Antibody Fv replacements against a cyanobacterial HTH transcription regulator

Target, a transcription regulator with an HTH domain from Cyanobacteriota: MTLTIDKILYSNLLAKITPQVIETEEEYDRILAIVEGLTFSKTLTPEERVLLKLLVQLIETYESEHYPIDEPKFDLILPEFS

Starting Fv, with heavy (HC) and light (LC) chains each numbered sequentially: VH: QVQLQQPGTDLVKPGASVKLSCKASGYNVDFIYIHWVKQRPGQGLEWIGNIRPSNGNTNQNEKFKNKATLTVDKSSSTAYMHLSSLTSEDSAVYYCAIVLRRGSYWGQGTTLTVSS VL: DIVMTQSQKFMSTSVGDRVSVTCKASQNIYNRLAWYQQKPGQSPKALIYSASNRASGVPDRFTGSGSGTDFTLTISDVQSEDLTEYFCEQTYSSSLTFGGGTKLEIK

The two are predicted to dock like this:
Amino acid sequence: MTLTIDKILYSNLLAKITPQVIETEEEYDRILAIVEGLTFSKTLTPEERVLLKLLVQLIETYESEHYPIDEPKFDLILPEFS
Amino acid sequence: QVQLQQPGTDLVKPGASVKLSCKASGYNVDFIYIHWVKQRPGQGLEWIGNIRPSNGNTNQNEKFKNKATLTVDKSSSTAYMHLSSLTSEDSAVYYCAIVLRRGSYWGQGTTLTVSS
Amino acid sequence: DIVMTQSQKFMSTSVGDRVSVTCKASQNIYNRLAWYQQKPGQSPKALIYSASNRASGVPDRFTGSGSGTDFTLTISDVQSEDLTEYFCEQTYSSSLTFGGGTKLEIK
Repeated sequence: MTLTIDKILYSNLLAKITPQVIETEEEYDRILAIVEGLTFSKTLTPEERVLLKLLVQLIETYESEHYPIDEPKFDLILPEFS
Repeated sequence: QVQLQQPGTDLVKPGASVKLSCKASGYNVDFIYIHWVKQRPGQGLEWIGNIRPSNGNTNQNEKFKNKATLTVDKSSSTAYMHLSSLTSEDSAVYYCAIVLRRGSYWGQGTTLTVSS
Repeated sequence: DIVMTQSQKFMSTSVGDRVSVTCKASQNIYNRLAWYQQKPGQSPKALIYSASNRASGVPDRFTGSGSGTDFTLTISDVQSEDLTEYFCEQTYSSSLTFGGGTKLEIK
């Protein structure tokens, strides 16, 4: 594993954020807001980096079904994954 | 539902300092940036900076680097802006806001009056 | 910094008219543009997000259009309560910038 996370810290993040498959605009808005905040942060913990990748996958799945053309590419959201 | 609560007014003397507060409540506000915005009477809006409550990360308008200091109480999701060396130019309404691609939430604003 | 320009400070209109407020960005901001209404003594109220999407509770007479650098807020069938100030904001960067505002006045 190239990235080691603390399971207790990660569990706390999961409990606070409660990520699920996105099926409503309200849930989409909520998760997108969290992703925006994480993406604009100067630094992320290892746990936040791992969770951010999961949240982006959930967002991409929802957007592919509802907004295939009119949103900017996720590359603008994920510069820290390089 | 996200809500931002600010005190309504503050009156201070020139040369003093003041600490303005903005209490954020709602789902997951800890991971979302809180912005501070200045509006002088009859003037437009001017961005001061922002802070993420969960970790204290900030971005700040260079114009305000020697005037405003942004902090947060992580346990209560309360953002603070400390304004120093107050002059009449600092008399304004100060808003806190959460501004997202898909919507925004604004506090009611604190009217700061700097008067001798 | 991304400069947002609203070229008209004041616009005269009448109840029932159609009016368009313009906003220009100094660089491509895609659709990352919000429009706000602000009445005297009140905090800004979001009207439009992502250039063209009405915020919850905003009447159909408010329409946003444009992308890239040129954006327009159109108010059809102007009501008396619409005679107030409007400004744009780019939401592309975490460093927010705002247009100077456009005040709608009774003709």

All structures and binding outcomes here were predicted by computation, and none was tested experimentally.

Step 1 combined HC Y27->K and HC R102->M, and predicted affinity fell. In the starting design, HC Y27 lay against target R30, while HC R102 formed salt bridges with target E25 and D29 and touched Y28 and L32. The variant could not be placed reliably. Lost charge pairing or a lysine near target R30 could have been responsible, and the starting design remained the baseline.

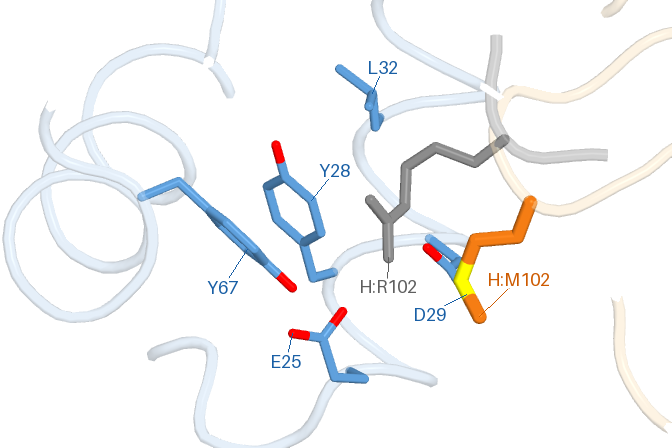
HC R102->M overlaid on the earlier pose near target E25, Y28, D29 and L32, with the old side chain gray, the new one orange and target residues blue. These views use one predicted model apiece and draw its polar contacts as dashes; the text goes by what most predictions agree on, which may be fewer bonds.

Step 2 paired HC D30->E with HC R52->Y, and the modelled interaction became much stronger. HC D30 had lacked a steady partner, whereas the longer glutamate reached target K16 and formed a salt bridge. HC Y52 rested on target G37, giving up the arginine's hydrogen bond to S41 and salt bridge to E48. Elsewhere, HC Y27 left target R30, HC N28 lost its hydrogen bond to the target K16 backbone, and HC K74 brought a like charge near K16. Either replacement could have driven the gain, and both entered the baseline.

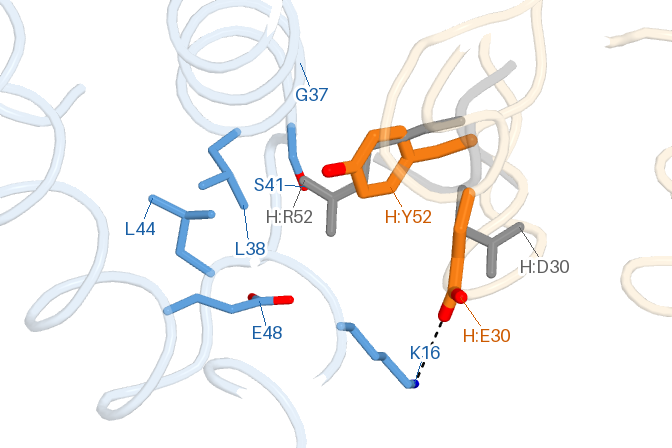
HC D30->E and HC R52->Y with target K16, G37, S41 and E48.

Step 3, HC R102->D, was computed to be strongly unfavorable. The arginine had paired with target E25 and D29, leaned on Y28 and L32, and hydrogen-bonded to Y67. No dependable pose emerged with aspartate, whose negative charge was probably repelled by this acidic patch.

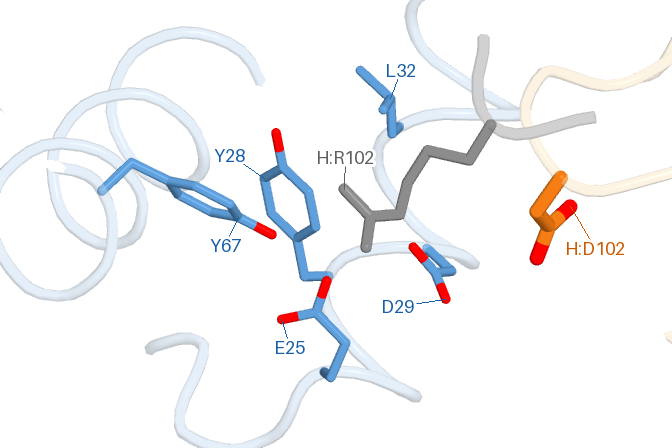
HC R102->D with target E25, Y28, D29, L32 and Y67.

With HC Y33->V in step 4, predicted affinity fell sharply. The tyrosine had covered target G37, F40 and S41, and without it the binding arrangement was uncertain. A short, branched valine presumably could not span the same surface.

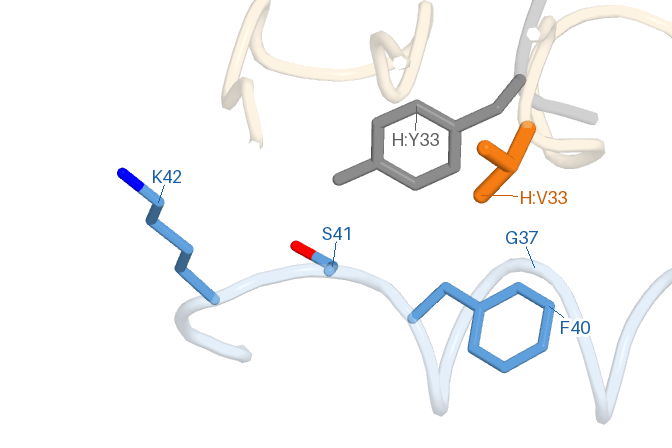
HC Y33->V beside target G37, F40, S41 and K42.

Step 5 introduced HC R101->Y, which greatly weakened the modelled interaction. Tyrosine kept the contact with target L32, but the backbone hydrogen bond to target E36 disappeared and the binder shifted. A rigid ring may have fitted poorly at this point in CDR-H3.

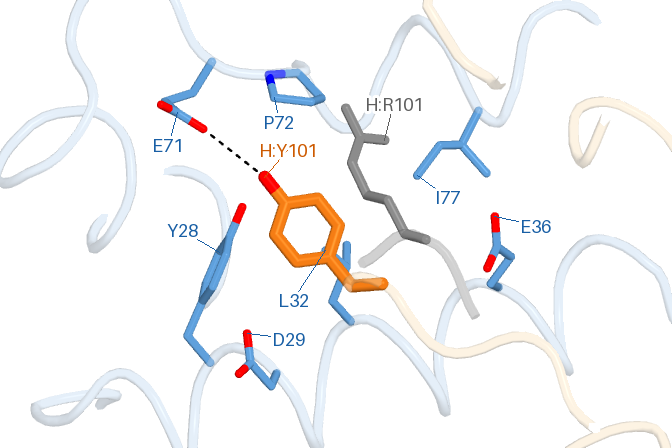
HC R101->Y among target Y28, D29, L32 and E36.

In step 6, HC V99->Y lowered predicted affinity by a wide margin. The valine had made no steady target contact and the variant had no reliable placement, so contacts offered no explanation. The larger residue might have disturbed the base of CDR-H3.

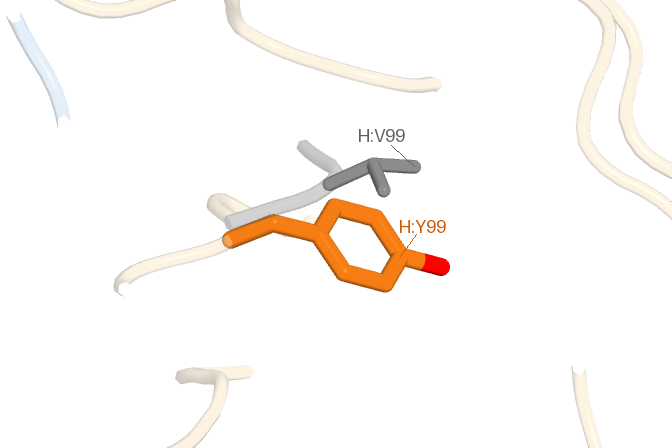
HC V99->Y, with no target residue near enough to be drawn.

Step 7 tried HC F31->M and was computed to be highly unfavorable. The phenylalanine had nestled against target L13, K16, I17 and I34, a largely hydrophobic helical surface. Methionine left the pose unresolved, suggesting that this patch needed the ring's shape as well as its nonpolar character.

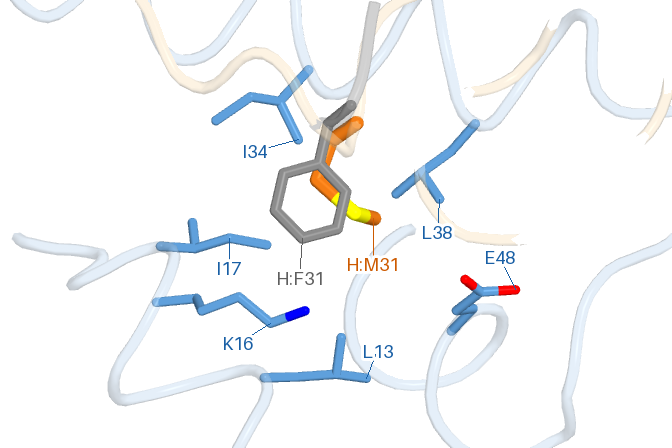
HC F31->M with target L13, K16, I17 and I34.

Step 8 made the replacement HC R101->T, and predicted affinity rose. Threonine gave up the arginine's contact with target L32 but kept the backbone hydrogen bond to target E36 and added a side-chain one. A small hydroxyl donor seemed well suited to that carboxylate. HC N28 also regained its bond to the target K16 backbone, LC R32 bonded to the target K73 backbone, and HC K74 no longer sat near target K16. This became the baseline.

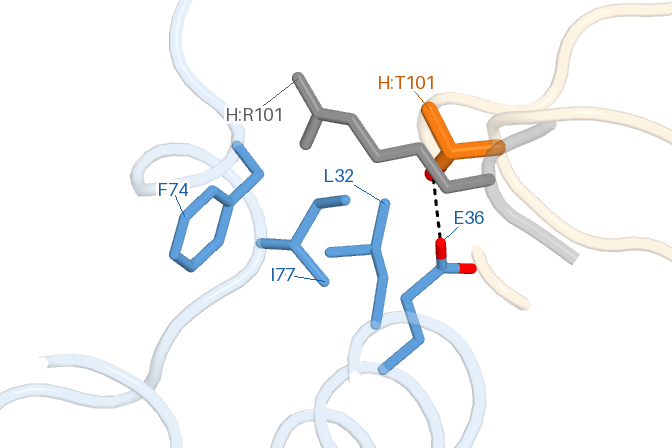
HC R101->T near target L32, E36, F74 and I77.

After HC L100->F in step 9, the modelled interaction was weaker. Both side chains touched target A33, so the ring gained no new partner, and LC R32 lost its bond to target K73. The added bulk may have nudged neighboring loops.

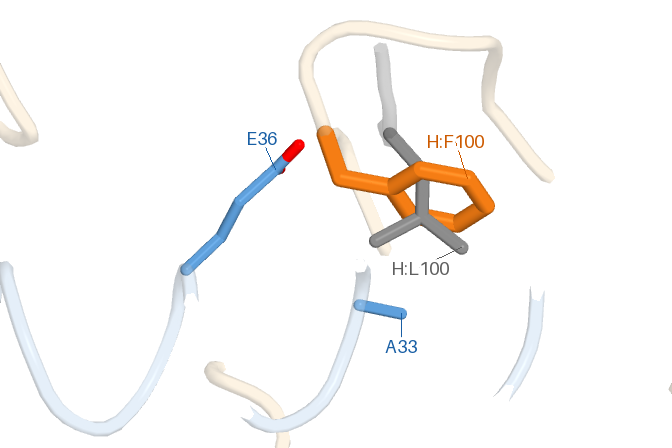
HC L100->F beside target A33 and E36.

Step 10, HC I32->L, brought a large fall in predicted affinity. Leucine still met target A33, and HC T58 even gained a backbone hydrogen bond to target K42. The contacts did not account for the loss, although isoleucine's branching near the backbone might have mattered for local fit.

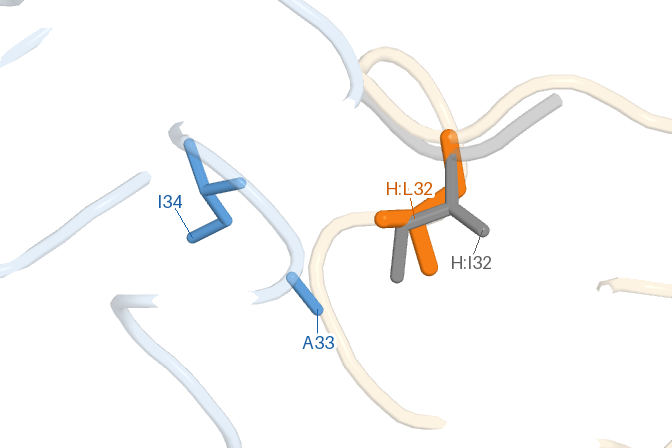
HC I32->L with target A33 and I34.

In step 11, HC F31->H made the modelled interaction far weaker. Histidine retained target I17 and I34 but lost L13 and K16, and the bond from LC R32 to target K73 also vanished. Taken with the methionine result, this suggested a need for a ring that was both broad and nonpolar.

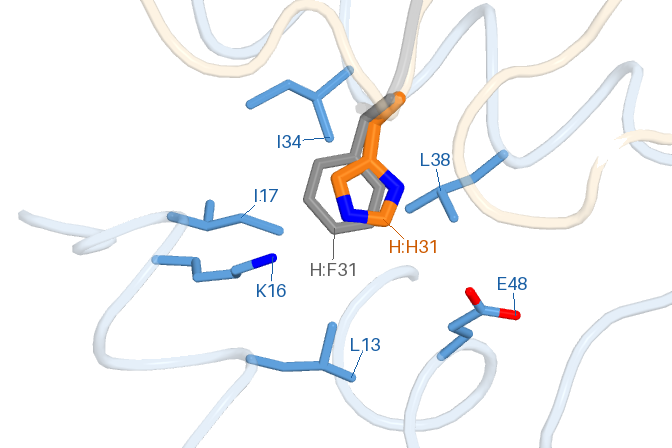
HC F31->H with target L13, K16, I17 and I34.

Step 12 joined HC L100->Y to LC S94->G, a combination computed to be very unfavorable. Tyrosine touched target A33 just as leucine had, while glycine kept little of the serine's contact with target F40. The result agreed with step 9 in disfavoring a ring at HC 100, but the two effects could not be separated.

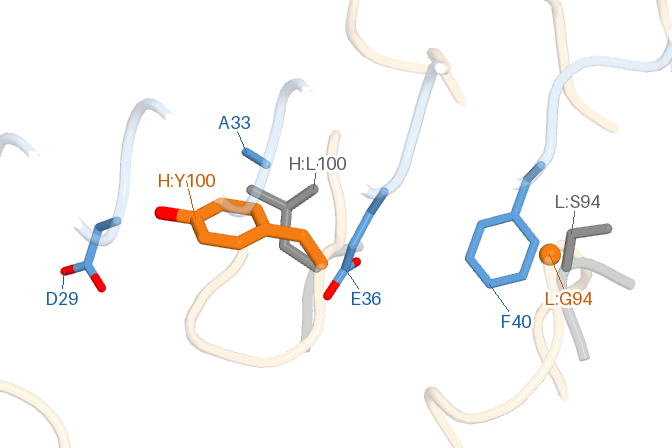
HC L100->Y and LC S94->G with target D29, A33, E36 and F40.

Step 13 tested HC T101->H, and predicted affinity dropped steeply. Histidine exchanged the hydrogen bonds to target E36 for packing against Y28, D29 and L32. HC R102 lost its packing against target Y28 and L32, and HC L100 came off target A33, as though the ring had displaced its neighbors. New links from HC T58 to target K42 and from LC R32 to target E36 did not compensate.

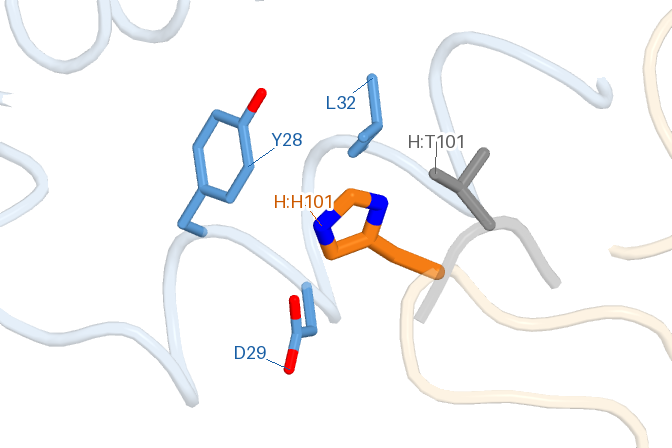
HC T101->H near target Y28, D29 and L32, with the old binder overlaid on the new pose.

With LC R32->M in step 14, the modelled interaction grew stronger. The arginine's hydrogen bond to the target K73 backbone was lost, and methionine only grazed target D75 and L76. However, HC Y27 returned to target R30 and HC L100 reached target E36, although HC K74 again neared target K16. The benefit may have been indirect, or may have come from removing a positive charge near target K73. The replacement joined the baseline.

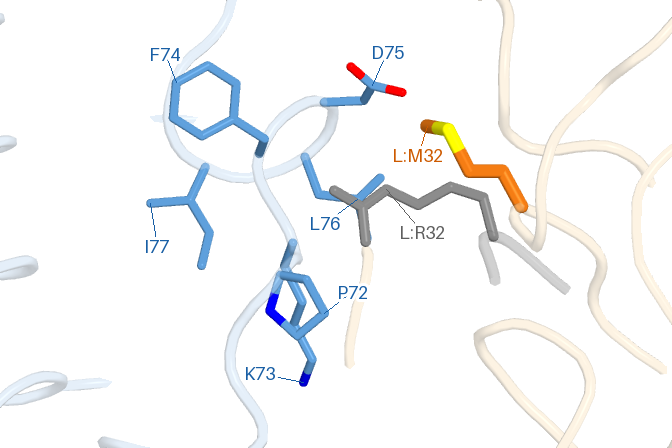
LC R32->M alongside target P72 through I77.

Step 15, HC Y27->F, was computed to be unfavorable. Either ring lay against target R30, and HC T101 gained a contact with target I77. The tyrosine hydroxyl appeared to help, though the contacts did not show how, and the baseline was kept.

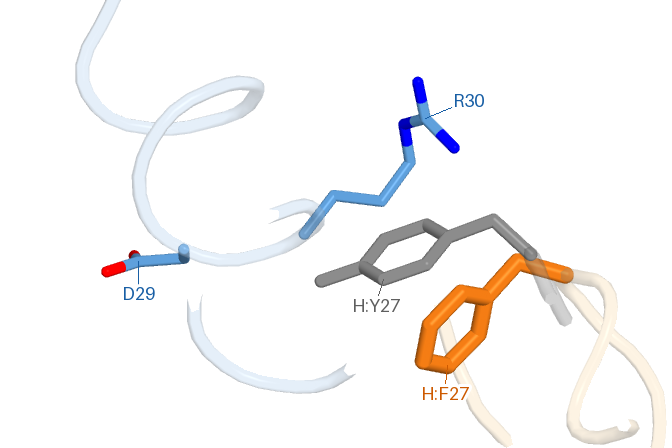
HC Y27->F beside target D29 and R30.

The best design came from step 14 and carried HC D30->E, HC R52->Y, HC R101->T and LC R32->M. Its interface was confidently modelled, and its predicted affinity was far above that of the start.

Final sequence: VH: QVQLQQPGTDLVKPGASVKLSCKASGYNVEFIYIHWVKQRPGQGLEWIGNIYPSNGNTNQNEKFKNKATLTVDKSSSTAYMHLSSLTSEDSAVYYCAIVLTRGSYWGQGTTLTVSS VL: DIVMTQSQKFMSTSVGDRVSVTCKASQNIYNMLAWYQQKPGQSPKALIYSASNRASGVPDRFTGSGSGTDFTLTISDVQSEDLTEYFCEQTYSSSLTFGGGTKLEIK

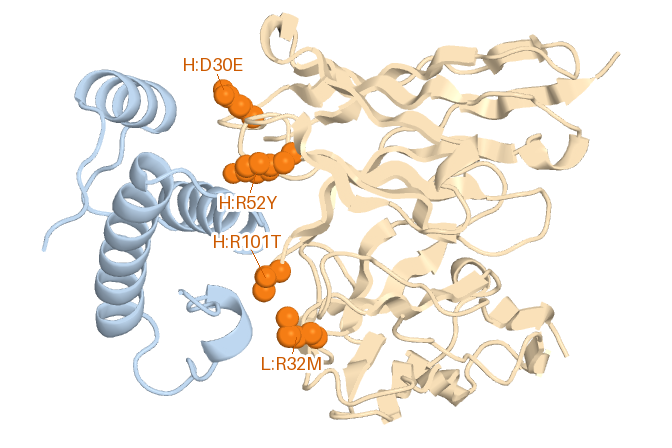
The whole final complex, with the target pale blue, the binder pale orange and side chains that differ from the start as orange spheres.

Overall, the predictions favored an interface carried mainly by the heavy chain. In CDR-H1, they preferred phenylalanine at HC 31 on the hydrophobic target patch of L13, I17 and I34, isoleucine at HC 32 against target A33, and tyrosines at HC 27 by target R30 and at HC 33 across target G37, F40 and S41. In CDR-H3, they favored leucine at HC 100, a small hydrogen-bonding threonine at HC 101 for target E36, and a positive arginine at HC 102 for target E25 and D29. Glutamate at HC 30 facing target K16 and tyrosine at HC 52 over target G37 were supported only as a pair, and methionine was preferred to arginine at LC 32.

The predictions argued against rings at HC 99, 100 or 101, a negative charge at HC 102, a short side chain at HC 33, and a flexible or polar one at HC 31. Even conservative replacements at HC 27 and 32 lowered predicted affinity while keeping the same target partners.